Editing a nanobody against a Rhodospirillales response regulator

The target is a putative two-component response regulator protein from Rhodospirillales, possibly just one domain of it: MKRESTGRRVLVIEDEMMVAMGLEMALEDAGYDVVGPFGRLDQALDAACNERMDVALLDVNVRGEDIFPVADILAARGIPYVFLTGYGRDILPARFGSGRILSKPFQAIQLVAAVRELTA

The starting nanobody, numbered sequentially along its chain: EVQLVESGGGLVQPGGSLRLSCAASGSGFSIATLAWYRQAPGKGRELVAGIDSDGDAEYADSVKGRFTISRDNAKNTLYLQMNSLRPEDTAVYYCAFRRADRRPRRYLKYWGQGTLVTVSS

A model of the two together, with the target as the first chain:
Amino acid sequence: MKRESTGRRVLVIEDEMMVAMGLEMALEDAGYDVVGPFGRLDQALDAACNERMDVALLDVNVRGEDIFPVADILAARGIPYVFLTGYGRDILPARFGSGRILSKPFQAIQLVAAVRELTA
Amino acid sequence: EVQLVESGGGLVQPGGSLRLSCAASGSGFSIATLAWYRQAPGKGRELVAGIDSDGDAEYADSVKGRFTISRDNAKNTLYLQMNSLRPEDTAVYYCAFRRADRRPRRYLKYWGQGTLVTVSS
Repeated sequence: MKRESTGRRVLVIEDEMMVAMGLEMALEDAGYDVVGPFGRLDQALDAACNERMDVALLDVNVRGEDIFPVADILAARGIPYVFLTGYGRDILPARFGSGRILSKPFQAIQLVAAVRELTA
Repeated sequence: EVQLVESGGGLVQPGGSLRLSCAASGSGFSIATLAWYRQAPGKGRELVAGIDSDGDAEYADSVKGRFTISRDNAKNTLYLQMNSLRPEDTAVYYCAFRRADRRPRRYLKYWGQGTLVTVSS
């Protein structure tokens, strides 16, 4: 059953294919349009520079590379984002110390709630 | 425009096997990420297996070791081999095709109509 669109676009950066597709499904079911999912840092950098989005979900580590340059671009654009991490806040550079995180493993309902809070 | 047609569903006894096919028309199959989803009666749709353009496959825990996803780019066809079927595998199975076009920039997702798999004694 198709859910009514919110008109909001969500960037998803996640390198594990089943996780990425699961995130996509949960967001679409909640009425969001997904930008991506992308699983490589070069794709993430290109999207952060060139795509319209209202919020971003950023896996902290993408194929062994840190996502932080992408987060810097989004911050400069004024786009809110959430880090997806299994390591808690301790791995974030100081400039992201108050940044929002969602600890892995997380449920789809937690993900959707975080997105709704940031797009309200 | 891409059209997807699933086939191969049917009635099978527990422990049996089925092979699902998904024929794609249109362009971009070889660069697409392909997946099988399923939806049991009264339940939400769930991701079963995915396969990327490099042929790397991933599976839901509930089907690992029993199901095998594969793709044949020459025939524009996605497959799901289902072995050791259980009653909980009963569902409508859908193939999905996802492609990100760069010129113009588009994130395209297409679904098939579904094929019913029933596993019953």

Every structure and outcome here is a computer prediction rather than a laboratory measurement.

The first candidate makes the edits A57V and R98S. The binder's Ala57, in CDR2, grazes the target's Met17, while Arg98, in CDR3, rests against the target's Pro37. Our model estimates that the pair diminishes binding, so the starting design remains the current lead. The variant has no reliable pose. Serine lacks arginine's reach and charge, but either edit could be responsible.

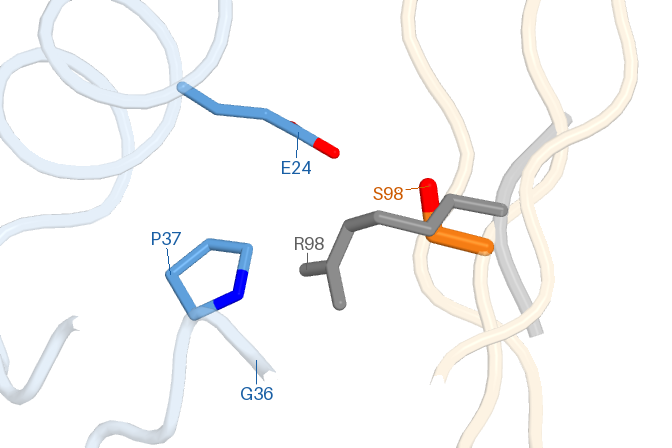
R98S near the target's Glu24, Gly36 and Pro37, with the old side chain gray, the new one orange and target residues blue. Here and below, any dashes link polar atoms that lie close in one sampled model; the text follows the consensus of the predictions, so the two can differ.

Next come R98V and R105S, both in CDR3. Arg98 leans on the target's Pro37, and Arg105 forms salt bridges with its Asp46 and Glu51. This variant is predicted to be a weaker binder than the current lead. It cannot be placed with confidence, and removing two positive charges beside acidic target residues is one possible cause.

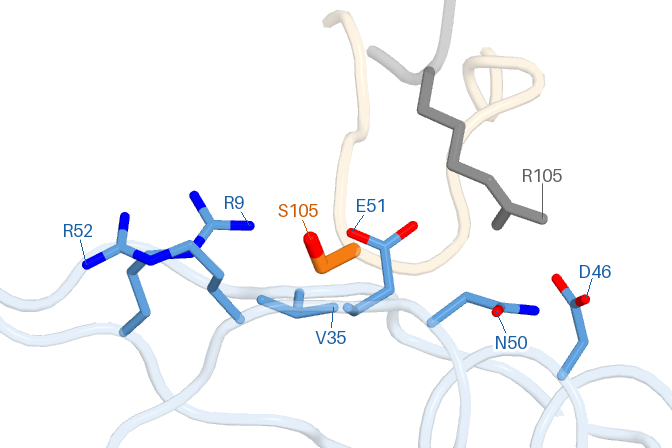
R105S overlaid on the earlier pose, near the target's Asp46 and Glu51.

E58L is paired with Y107I. Glu58, in CDR2, lies against the target's Met17 and Met18 and hydrogen-bonds to their backbone. Tyr107, in CDR3, contacts the target's Val35, Phe38 and Glu51, hydrogen-bonding to the last. The variant's modelled binding underperforms the current lead. No dependable pose emerges, though neither new side chain could make the old hydrogen bonds.

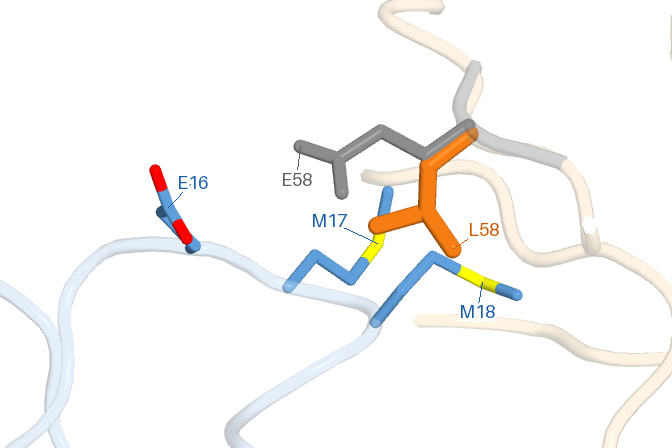
E58L overlaid on the earlier pose, beside the target's Glu16, Met17 and Met18.

Another candidate combines Y59R and Y107S. Tyr59, in CDR2, only brushes the target's Met18, while Tyr107 sits against its Val35, Phe38 and Glu51. In this model, the edits leave the binder about as good at binding, and the current lead stays. Arg59 still brushes Met18, and Ser107 just reaches the target's Glu24, Val34 and Gly36. The contacts do not explain why losing the ring costs so little.

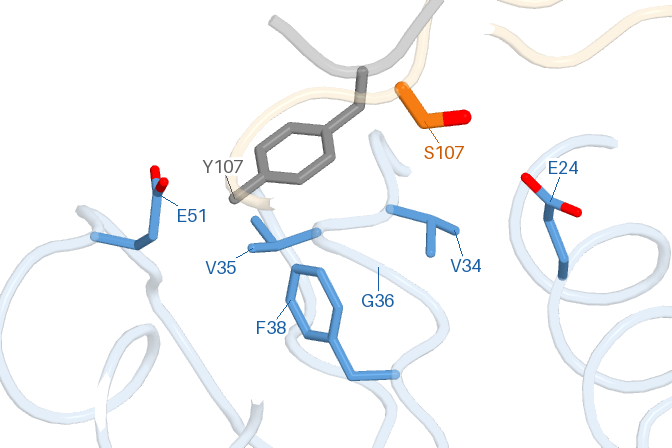
Y107S with the target's Glu24, Val34, Val35, Gly36, Phe38 and Glu51.

R102K and K109D both alter CDR3. Arg102 makes slight contact with the target's Asp46, and Lys109 lies along its Glu24, forming salt bridges with Glu24 and Glu28. If we introduce both, we expect looser binding. The pose is uncertain, but charge reversal is the natural suspect: R102K keeps its positive charge, whereas K109D puts an acid where two target helix glutamates would repel it.

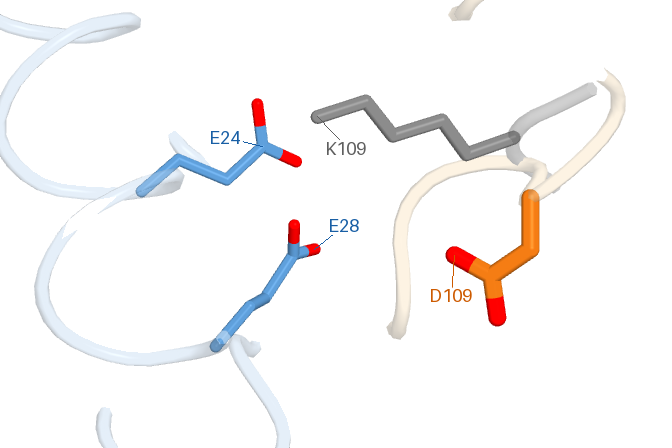
K109D overlaid on the earlier pose, near the target's Glu24 and Glu28.

Now R105A accompanies K109D. Arg105 pairs with the target's Asp46 and Glu51, and Lys109 with its Glu24 and Glu28. With these edits, the complex is predicted to be less stable, and the starting design still leads. There is no trustworthy pose. K109D is common to two setbacks, which strengthens the suspicion without isolating it.

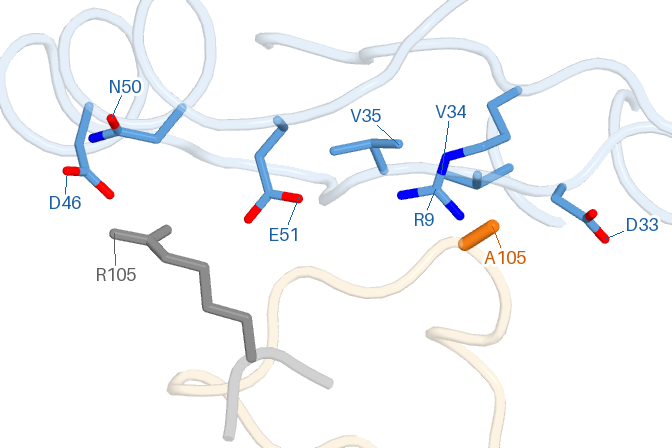
R105A overlaid on the earlier pose, near the target's Val35, Asp46 and Glu51.

The following candidate carries Y59H and A100F. Tyr59 skims the target's Met18, and Ala100, in CDR3, has no consistent target contact. Our model estimates that the pair boosts binding, making this the current lead. His59 remains marginal, while Phe100 settles against the target's Phe38. Burying two aromatic rings together is a plausible source of the gain, although the histidine may contribute.

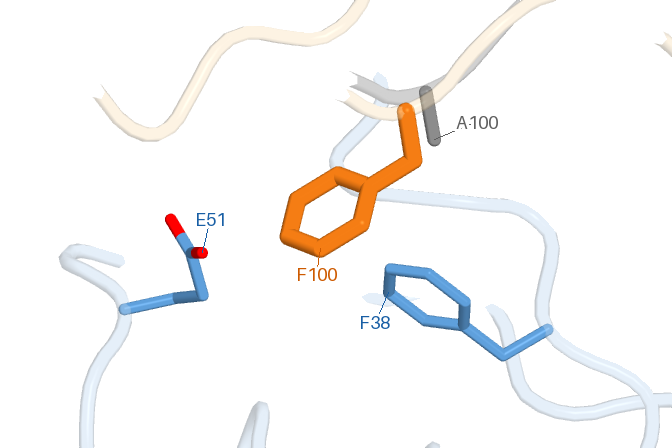
A100F beside the target's Phe38 and Glu51.

On that background come P104L and R105A, neighbors in CDR3. Pro104 makes no lasting contact, while Arg105 lies against the target's Glu51 and forms salt bridges with Asp46 and Glu51. The variant is computed to be a stronger binder and becomes the current lead. Leu104 grazes the target's Arg9. Ala105 keeps contact with Glu51 and makes a backbone-to-backbone hydrogen bond with the target's Gly36.

Elsewhere, the binder's Arg106 gains a salt bridge to the target's Asp33 and Tyr107 meets the target's Pro37, while the binder's Ala35 leaves the target's Met21. Removing a rigid proline and a bulky arginine may let the loop reseat itself. Arg105's salt bridges are evidently dispensable here.

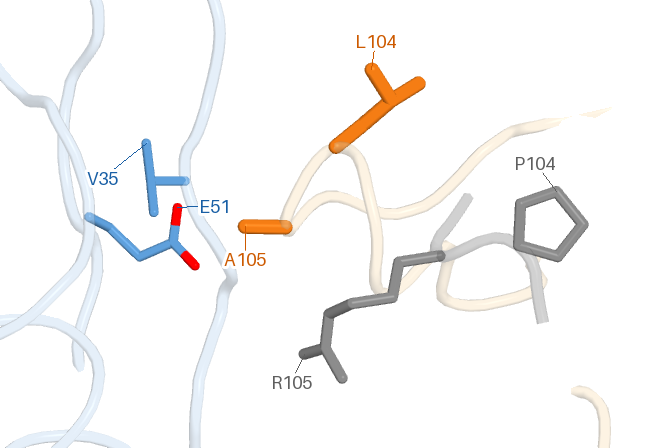
R105A and P104L near the target's Val35 and Glu51, with the old binder overlaid on the new pose.

R98S and R106Y are tried together. In the current lead, Arg98 lies on the target's Met21 and forms a salt bridge with its Glu24, while Arg106 rests on and pairs with its Asp33. Predicted binding falls far below the current lead's. Ser98 keeps the Met21 contact but offers Glu24 only a hydrogen bond, Tyr106 has no steady partner, and Ala105 loses its bond to the target's Gly36. Lost charge pairing and a displaced loop could both matter.

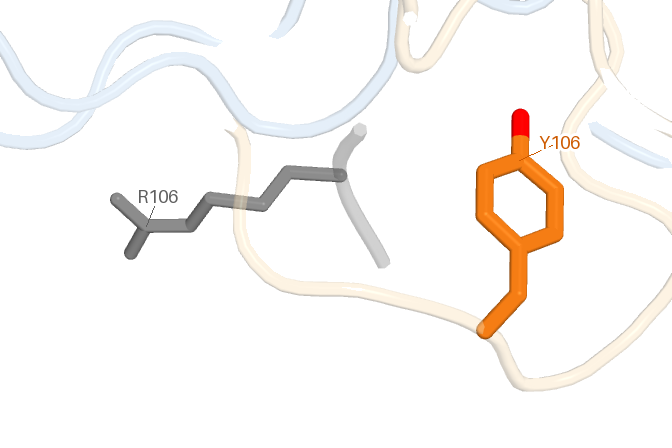
R106Y, with the old binder overlaid on the new pose and no target residue close enough to draw.

The next pair is R98Y and A105G. Arg98 engages the target's Met21 and Glu24, and Ala105 its Gly36 backbone and Glu51. In this model, the edits leave the binder far worse at binding. Tyr98 still covers Met21 but cannot form the salt bridge. Gly105 loses the backbone bond and only skims nearby target residues. Hydrophobic contact at position 98 seems insufficient, though a more flexible loop could share the blame.

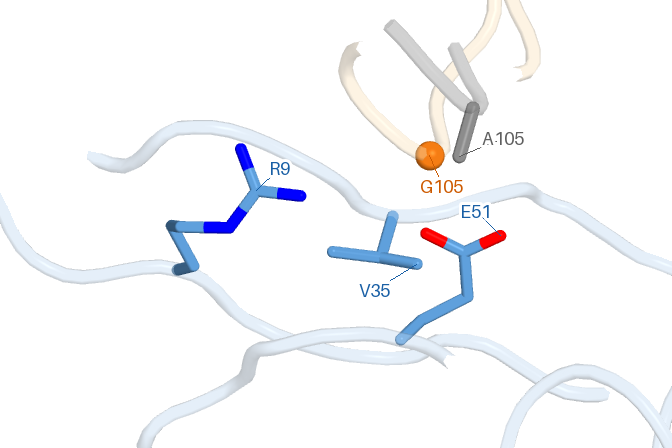
A105G near the target's Arg9, Val35 and Glu51.

R98P comes with Y107I. Arg98 reaches the target's Met21 and Glu24, while Tyr107 now lies over its Gly36 and Pro37. If we introduce these edits, the prediction is much looser binding. The model finds no convincing pose. Proline removes a charge and constrains the backbone, and isoleucine lacks a flat ring, so either could be disruptive.

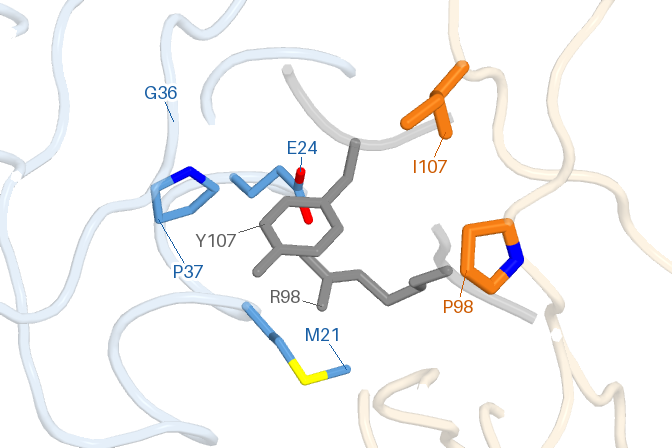
Y107I and R98P overlaid on the earlier pose, with the target's Met21, Glu24, Gly36 and Pro37.

Another candidate joins F100L and A105G. Phe100 contacts the target's Phe38, and Ala105 bonds to its Gly36 and touches Glu51. With both edits, the complex is expected to be less stable. Leu100 still meets Phe38 and Gly105 keeps the backbone bond, but the Glu51 contact goes. Smaller side chains may simply fill this patch less well.

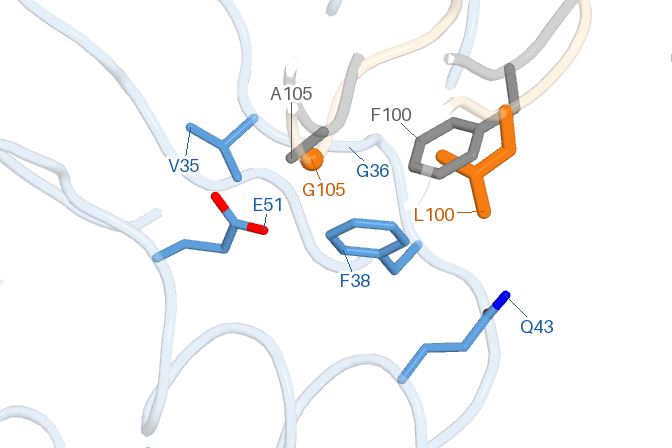
A105G and F100L near the target's Gly36, Phe38 and Glu51.

I51L and Y107R follow. Ile51, in CDR2, is at the fringe of the target's Met17, and Tyr107 covers its Gly36 and Pro37. Our model estimates that the pair greatly diminishes binding. Leu51 stays peripheral, while Arg107 hardly reaches the two loop residues. A flat ring probably suits that glycine-proline surface better than a flexible, charged chain. The earlier tolerance of serine came before the loop's contacts shifted.

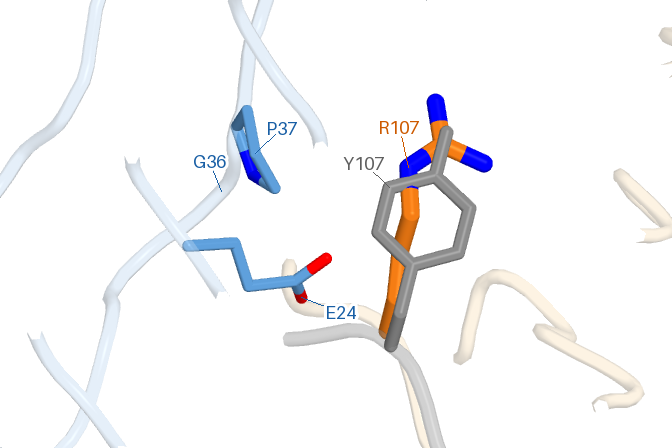
Y107R beside the target's Glu24, Gly36 and Pro37.

Then come R98G and R106E. Arg98 contacts the target's Met21 and Glu24, and Arg106 pairs with its Asp33. This variant is predicted to be a much weaker binder, so the current lead is kept. Its pose is unresolved. Glycine removes the side chain at 98 and glutamate could repel Asp33, but their effects cannot be separated.

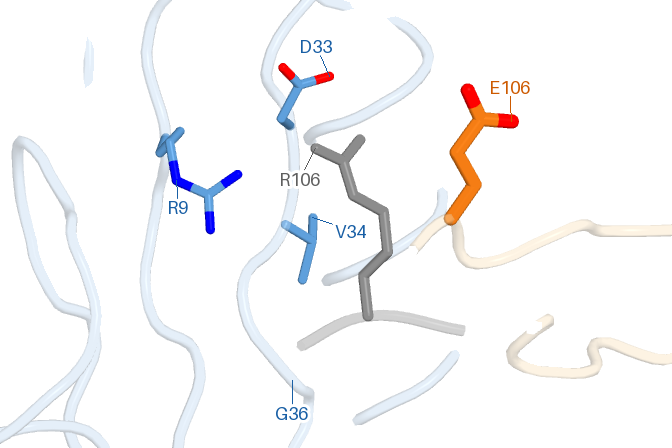
R106E overlaid on the earlier pose, near the target's Arg9, Asp33, Val34 and Gly36.

T33I is combined with R106G. The binder's Thr33, in CDR1, lightly touches the target's Met17 and Met21, while Arg106 has its salt bridge to the target's Asp33. The variant's modelled binding outperforms the current lead, which it replaces. Ile33 remains a light contact, Gly106 grazes the target's Val34 and Gly36, and Lys109 gains packing against the target's Glu24.

Isoleucine may suit the methionines, or glycine may ease the loop's fit, but the contacts do not decide this. The Asp33 bridge proves unnecessary here, which shifts suspicion toward the Arg98 edits that accompanied R106Y and R106E.

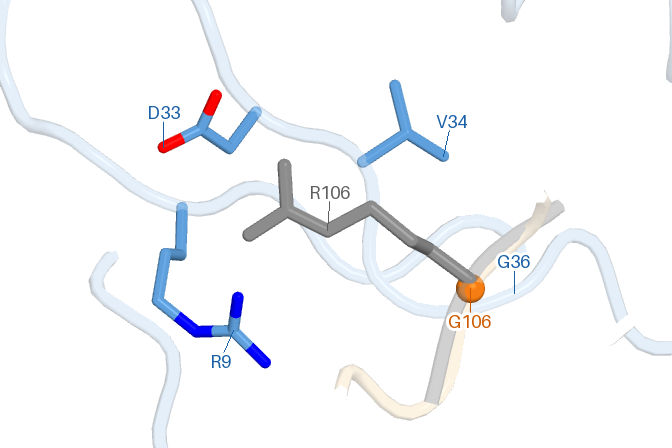
R106G near the target's Arg9, Asp33, Val34 and Gly36.

A57P is paired with Y107L. Ala57 now has no persistent target contact, and Tyr107 rests on the target's Gly36 and Pro37. In this model, the edits leave the binder far worse at binding. Pro57 makes no steady contact, and Leu107 moves to the target's Glu24. The binder's Ala35 picks up the target's Met21, and Phe100 its Val35 and Glu51. However, Ala105 loses its Gly36 bond, and framework Arg45 loses the target's Met25 and Asp29. The tyrosine may hold the pose together, though proline could also distort CDR2.

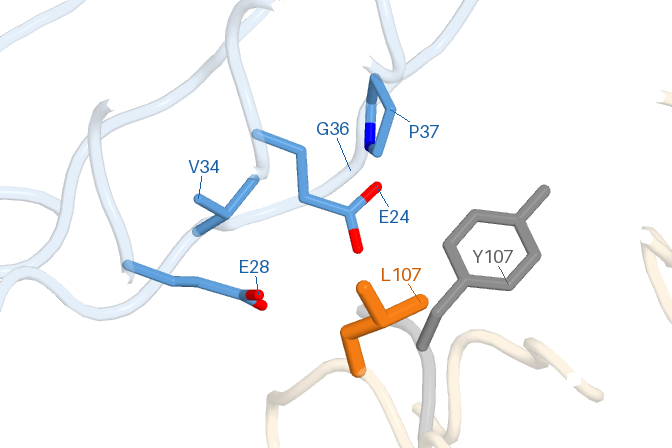
Y107L with the target's Glu24, Glu28, Val34, Gly36 and Pro37.

The best design carries T33I, Y59H, A100F, P104L, R105A and R106G. It is predicted to bind far better than the start, with a confidently modelled interface.

Its sequence is: EVQLVESGGGLVQPGGSLRLSCAASGSGFSIAILAWYRQAPGKGRELVAGIDSDGDAEHADSVKGRFTISRDNAKNTLYLQMNSLRPEDTAVYYCAFRRFDRRLAGYLKYWGQGTLVTVSS

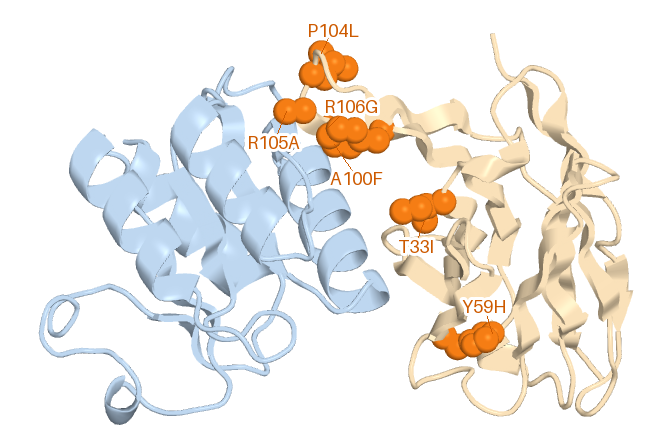
The final complex, with the target pale blue, the binder pale orange and side chains that differ from the start as orange spheres.

On the target's methionine-rich helical surface, the predictions favor broad, largely hydrophobic cover. The binder's framework Leu47 lies on Met18 and Met21, and its Tyr37 and Arg45 on Met25. Its Glu58 contacts Met17 and Met18 and hydrogen-bonds to the Met18 backbone. The nearby acids call for long, positive side chains: the binder's Arg98 pairs with Glu24, Lys109 with Glu24 and Glu28, and Arg45 with Asp29.

Along the target's strands and loops, the predictions favor aromatic rings and close backbone approach. The binder's Phe100 meets Phe38, Tyr107 covers Gly36 and Pro37, Leu104 makes a backbone hydrogen bond to Arg9, and a small Ala105 bonds to Gly36. Arginines at 105 and 106 are not needed.

The predictions argue against replacing Arg98, putting an acid at 109, trimming Ala105 to glycine, or giving up Tyr107 once it sits over the target's Gly36 and Pro37. Since every edit was tested with a partner, these are recurring patterns rather than isolated effects.